Side-chain substitutions in a minibinder against a TonB C-terminal domain-containing protein

A tyrosine on a strand of the target, a TonB C-terminal domain-containing protein, lay against arginine, tryptophan and glutamine side chains of an 80-residue helical minibinder. The rest of the site took in further strands, charged loops and a largely hydrophobic N-terminal helix. All structures and outcomes described here were computed rather than measured, and real binding may differ.

Target sequence: MLQSLKLAFCAYLLVFSHSVSADDAELNRVAKKIKSQIEKSIKKSKAPLVGYCDVFIDLGYTQQAHAVVKKVSTLGDHELCKIAKRTIKQGNKYTYDVPERYIRIQITAR

Starting binder sequence: SDREFFEFFLGMMRWLQQEDPGGFRESFRVFLAVLRRENPGKPESFFEVLRELQELVESGRFDPDRFDRLMRRLFEYLSQ

Co-folded model of the target and the binder:
């Protein structure tokens, strides 16, 4: 059943890999601030965290002055992604420079 | 879990469509081709969802909310 979905996503990823270079943190004020918050949370952790977490965030702009976190999706190292999801909650508000609906943040810990 | 995996990829697809619509469209054609090939026994309503997704992605006017709804219907077919 879900084997065909996984196979289809794998095929999708083969094409997608040509487009993946960097996250949005250097180009988007909200992404930069969120990445900084997650990195601070990781530094406060006493566990020796090593790994990678890819984070996709859906933002809403309905109330204009702020970008509002609508959804957070992650894949990668379980502990890093857990910290990212606890740090960035639905409803969090940020001042923004560019009203992009979707942002990507890459978290690496060494 | 299968649902977390689906949600992550859905988020990635929406982001890629925003950042590189052409690359997204090319990748998504492959995604649909695999699903058609691997699911010959599904009901016609399943293939109608695939057709609606193809039309949405090829239209030049991408509606991310309709895309999200269609993808979730697709996940329901593949979860049963």
């Amino acid at each position: 059943m879900l084997q065909s979905l996984k196979l289809a996503f794998c095929a999708y990823l083969l094409v997608f890999s040509h487009s993946v270079s960097a996250d949005d943190a250097e180009l988007n004020r909200v992404a930069k601030k969120i990445k900084s918050q997650i990195e601070k949370s990781i530094k406060k952790s006493k566990a020796p965290l090593v790994g990678y977490c890819d984070v996709f965030i859906d933002l809403g702009y309905t109330q204009q002055a702020h970008a509002v976190v609508k959804k957070v999706s992650t894949l990668g190292d379980h502990e890093l992604c857990k910290i990212a999801k606890r740090t960035i909650k639905q409803g969090n508000k940020y001042t923004y420079d560019v009203p992009e609906r979707y942002i990507r943040i890459q978290i690496t810990a060494r | 879990s299968d649902r977390e995996f689906f949600e992550f990829f859905l988020g990635m697809m929406r982001w890629l469509q925003q950042e590189d619509p052409g690359g997204f469209r090319e990748s998504f054609r492959v995604f649909l081709a695999v699903l058609r090939r691997e699911n010959p026994g599904k009901p016609e309503s399943f293939f109608e969802v695939l057709r609606e997704l193809q039309e949405l992605v090829e239209s030049g006017r991408f509606d991310p909310d309709r895309f999200d709804r269609l993808m979730r219907r697709l996940f329901e077919y593949l979860s049963q």

The first variant, F8Q+E38S, underperformed the starting design in silico. Binder F8 had rested against target D54, F56, T74 and L75, and binder E38 against target S4 and L7. The variant could not be placed reliably on the target. A polar amide may have suited the mostly nonpolar strand surface poorly, but either substitution could have been responsible.

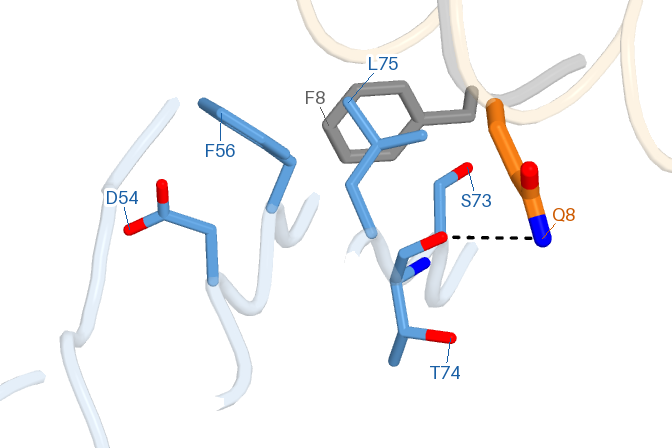
F8Q, with the old side chain in gray, the new one in orange and target D54, F56, S73, T74 and L75 in blue. Each close-up shows one of several predicted models, with close polar atoms joined by dashes; the text goes by what most predictions agree on, which may be fewer bonds.

With F31W+E38H, predicted binding was greatly reduced. Binder F31 had nestled among L5, A8, F9 and Y12 of the target helix, and no dependable binding arrangement remained. The larger indole may have overfilled that space, although its effect could not be separated from that of the histidine.

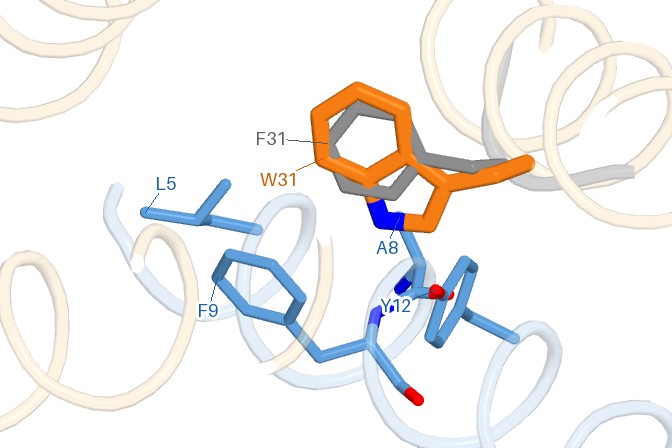
F31W, overlaid on the earlier design's pose, with target L5, A8, F9 and Y12.

E26L was strongly disfavored by the calculation. Binder E26, in the second helix, had made no consistent contact with the target, yet leucine there left the binder's placement uncertain. The contacts did not explain this result.

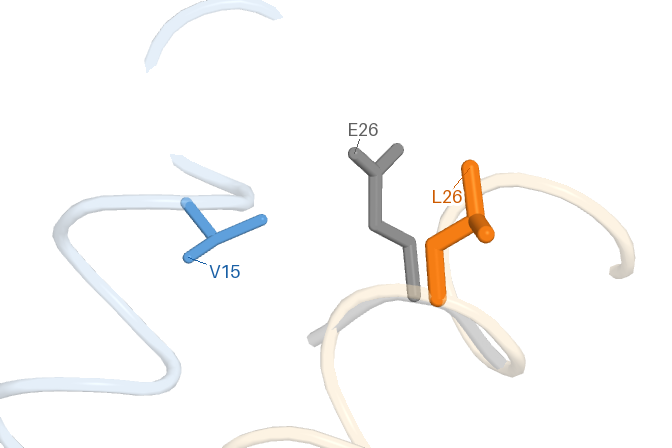
E26L, shown with target V15.

R14V improved predicted binding and became the best design so far. In the binder's first helix, R14 had leaned on the strand tyrosine, target Y102, while holding its positive charge near target K71. Valine kept the tyrosine contact, and binder P64 now reached the same ring. Relief of charge repulsion was a likely source of the gain.

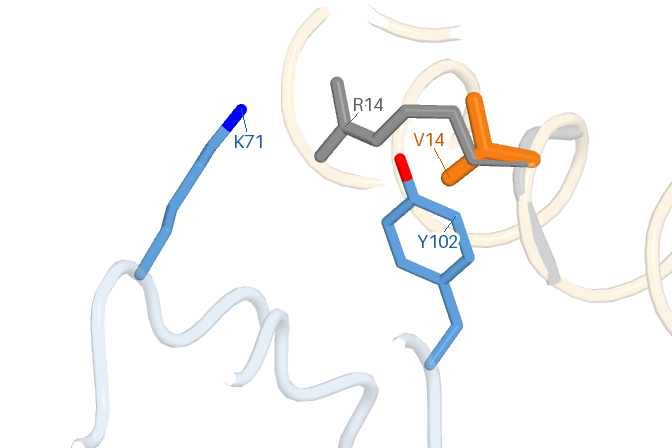
R14V, shown with target K71 and Y102.

Added to that design, D2M+S27W underperformed by a wide margin in silico. Binder D2 had touched target L2 and formed a salt bridge with target K6, while binder S27 lay against target Y12 and F16 and hydrogen-bonded to the F16 backbone. The variant had no well-defined position. Loss of the charge pair, crowding by tryptophan or both could have accounted for this.

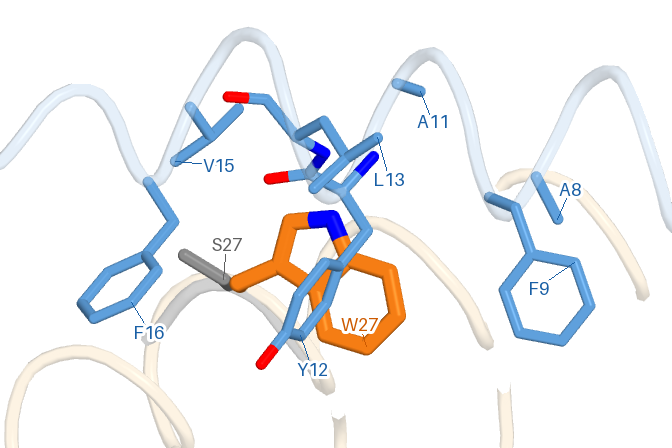
S27W, overlaid on the earlier design's pose, with target residues including Y12, V15 and F16.

Predicted binding was sharply reduced by F9R. Binder F9 had been seated against the target's own F9 and L13, and with arginine no convincing complex emerged. A charged group would probably have had to shed water there without finding a partner.

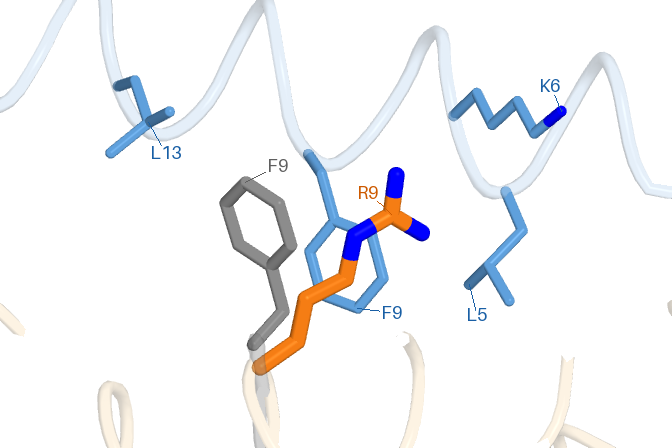
F9R, overlaid on the earlier design's pose, with target L5, K6, F9 and L13.

N39T left predicted binding essentially unchanged and was not kept. Binder N39, in a loop, had hydrogen-bonded to target S4, which threonine only grazed. That bond apparently contributed little, as is common where water can replace a lost partner.

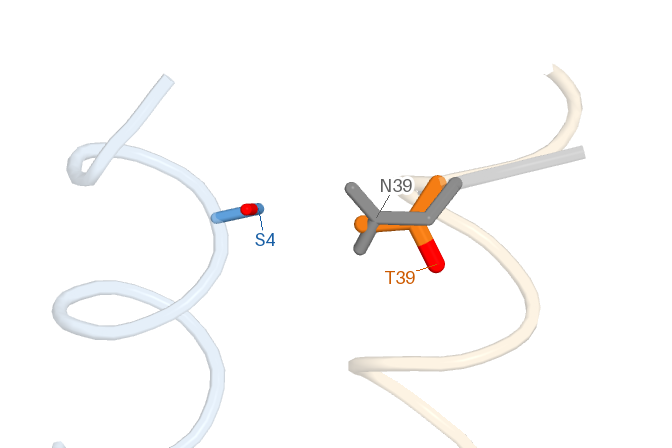
N39T, shown with target S4.

The calculation strongly disfavored D65P. Binder D65, in the fourth helix, had formed a salt bridge with target R101, and the variant could not be positioned with confidence. Proline lacks both the charge and a backbone amide hydrogen, so it may have disturbed the helix as well as removing the bridge.

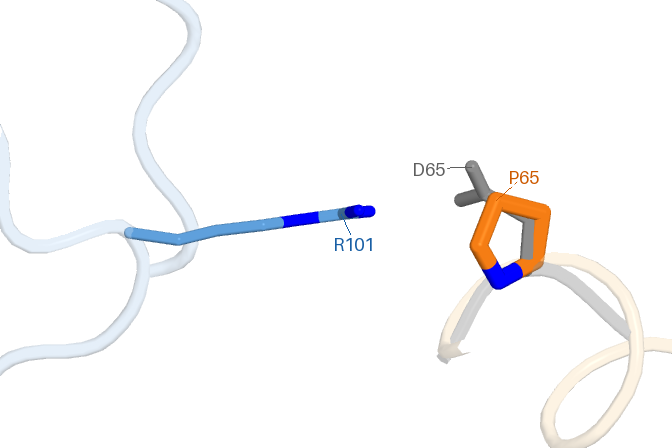
D65P, overlaid on the earlier design's pose, with target R101.

Q18F greatly reduced predicted binding. Binder Q18 had lain against target Y102 and made hydrogen bonds to target E100 and the backbone of R101 and Y102. A phenyl ring cannot make such bonds, which may explain why no reliable arrangement was found.

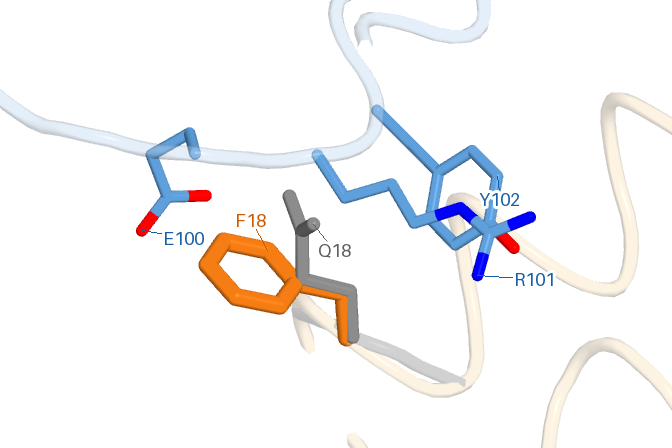
Q18F, overlaid on the earlier design's pose, with target E100, R101 and Y102.

V14L far outperformed the best design so far in silico and took its place. Leucine, like valine, rested on target Y102, so no new partner explained the gain. Its longer side chain may have covered the ring better, and leucine generally suits a helix better than β-branched valine does.

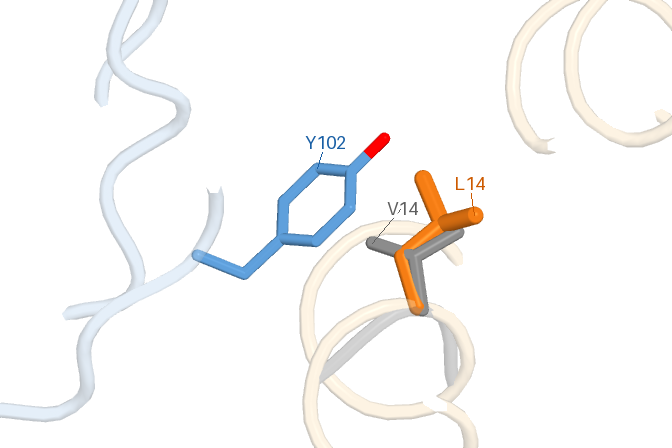
V14L, shown with target Y102.

In the L14 design, Q18R+V34T reduced predicted binding. Binder R18 formed salt bridges with target D24 and E100 and kept the hydrogen bond to the Y102 backbone, but lost the one to R101. Binder T34 met target L7 and A8 as valine had. Elsewhere, binder E4 lost its salt bridge to target K85 and binder S27 its contact with target V15, although binder E19 was no longer near the like charge of target E100. This variant alone could not apportion the loss.

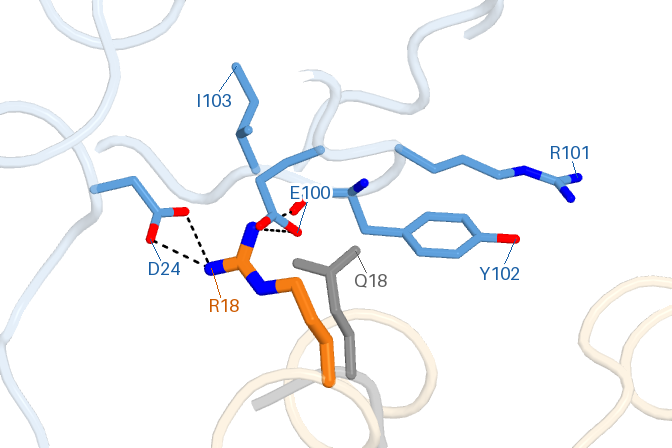
Q18R, shown with target D24, E100, R101, Y102 and I103.

W15R was heavily disfavored by the calculation. Binder W15 had fitted among target F56, Y102, I103 and R104 while hydrogen-bonding to target D24, and the variant found no settled position. Arginine presumably could not replace the broad indole surface, and it would have brought a positive charge toward target R104.

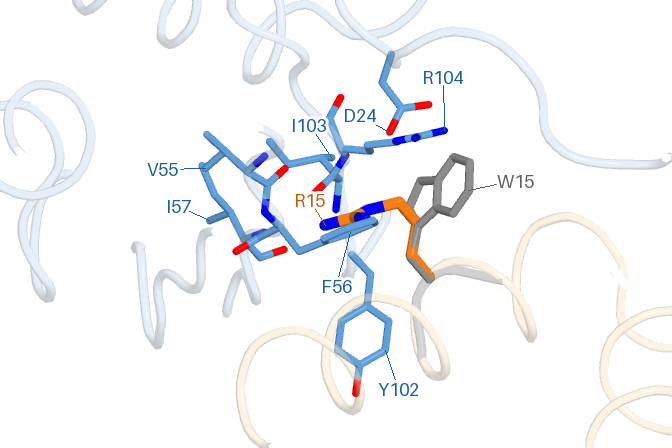
W15R, overlaid on the earlier design's pose, with target residues including D24, F56, Y102, I103 and R104.

Q18R on its own underperformed severely in silico. Arginine again paired with target D24 and E100 and gave up the bond to the R101 backbone. New salt bridges therefore seemed a poor exchange for the fit of glutamine against the target backbone. The milder loss with V34T present suggested some compensation, which the contacts did not explain.

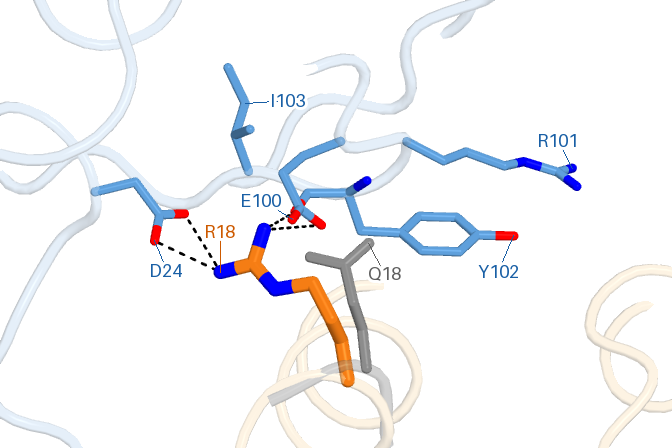
Q18R as a single substitution, shown with target D24, E100, R101, Y102 and I103.

For E7R, predicted binding was much reduced. In the best design so far, binder E7 only brushed target K71 and S73, and arginine retained just the light contact with S73. Such slight contacts hardly explained the loss, but charges act at a distance, and the reversal may have turned attraction to K71 into repulsion.

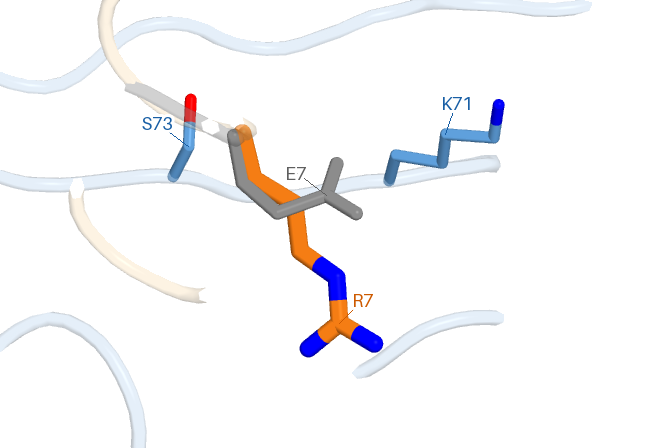
E7R, shown with target K71 and S73.

The calculation disfavored G23F by a large margin. Binder G23, in the second helix, had made only glancing contact with target F16, and the variant's placement was uncertain. There may have been no room for a ring so near the target helix.

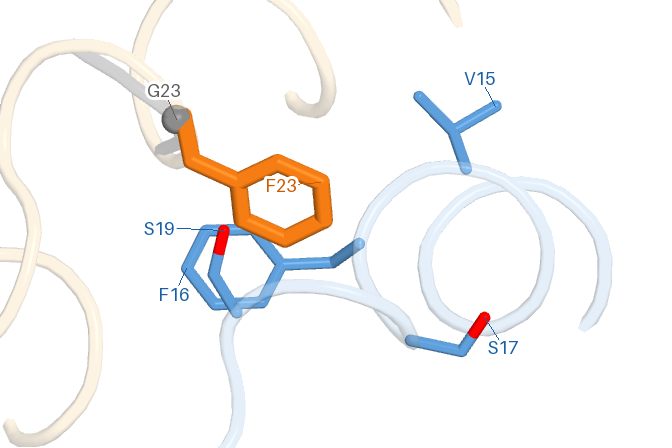
G23F, overlaid on the earlier design's pose, with target V15, F16, S17 and S19.

F8G was favored by the calculation and carried forward. Where phenylalanine had pressed on target D54, F56, T74 and L75, glycine merely skimmed the surface. However, binder E7 gained a backbone hydrogen bond with target S73, and binder M12 reached target L75. Removing the side chain probably let the helix settle closer to the strands, which the bulkier glutamine tried earlier would not have allowed.

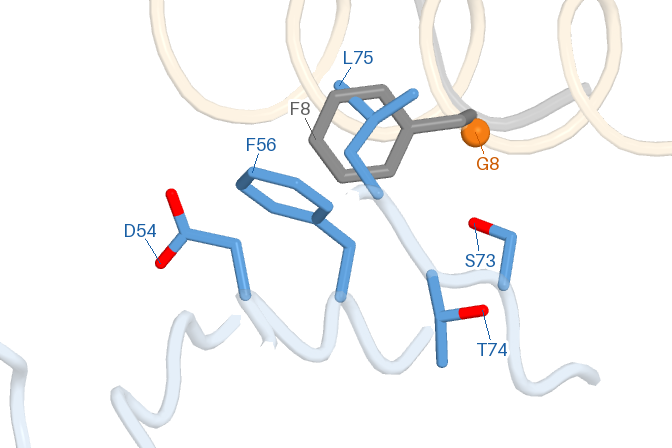
F8G, shown with target D54, F56, S73, T74 and L75.

F9M+L16H outperformed the G8 design in silico, and both substitutions were kept. Binder F9 had contacted target F9, Y12 and L13, whereas methionine lay against target L5 and F9. Binder H16 preserved leucine's contacts with target Y12 and F16 and added a hydrogen bond to Y12. Binder F5 gained contact with target L5 as binder F75 lost it, and binder M12 reached target F9. The new bond or repacking around a flexible methionine could have helped, but neither substitution was tested alone.

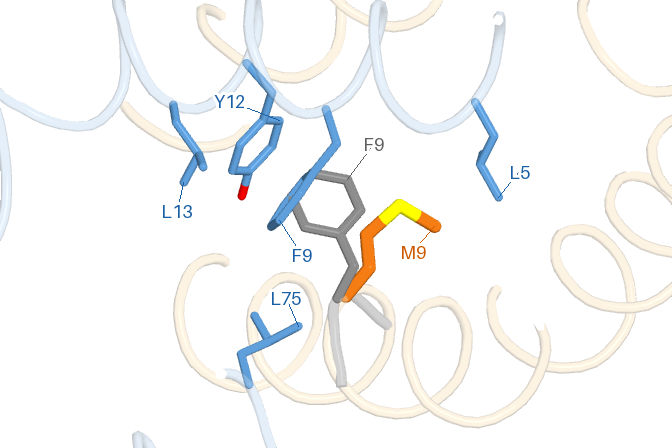
F9M, shown with target L5, F9, Y12, L13 and L75.

The best design overall thus carried F8G+F9M+R14L+L16H relative to the start, and its predicted binding was greatly improved, with a confidently modelled interface.

Final binder sequence: SDREFFEGMLGMMLWHQQEDPGGFRESFRVFLAVLRRENPGKPESFFEVLRELQELVESGRFDPDRFDRLMRRLFEYLSQ

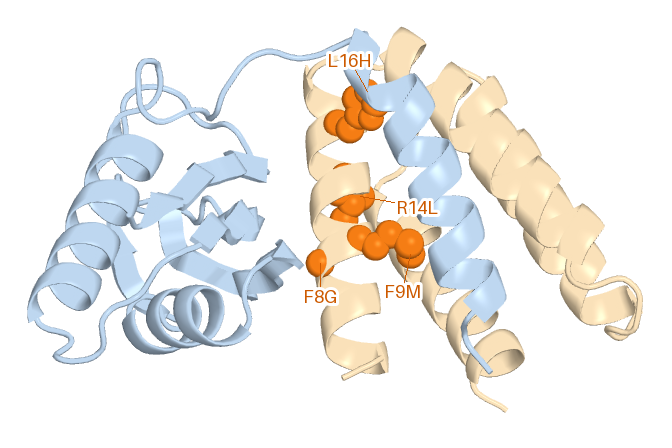
The whole final complex, with the target in pale blue, the binder in pale orange and side chains that differ from the start as orange spheres.

Against this target, the predictions favored a first binder helix that surrounded target Y102 with leucine at position 14, tryptophan at 15 and a backbone-bonding glutamine at 18, while presenting glycine to the strands at 8. Along the target's hydrophobic helix, they favored nonpolar side chains at binder positions 9 and 31, with M9 and the hydrogen-bonding H16 supported as a pair, and small residues at 23 and 27. The evidence at 27 and 31 came only from double substitutions. Acidic residues at binder positions 7 and 65 suited target K71 and R101. The changes to avoid, by these predictions, were arginine at binder position 7, 9, 14, 15 or 18, an aromatic ring at 18, added bulk against the target helix, proline at 65 and leucine in place of E26.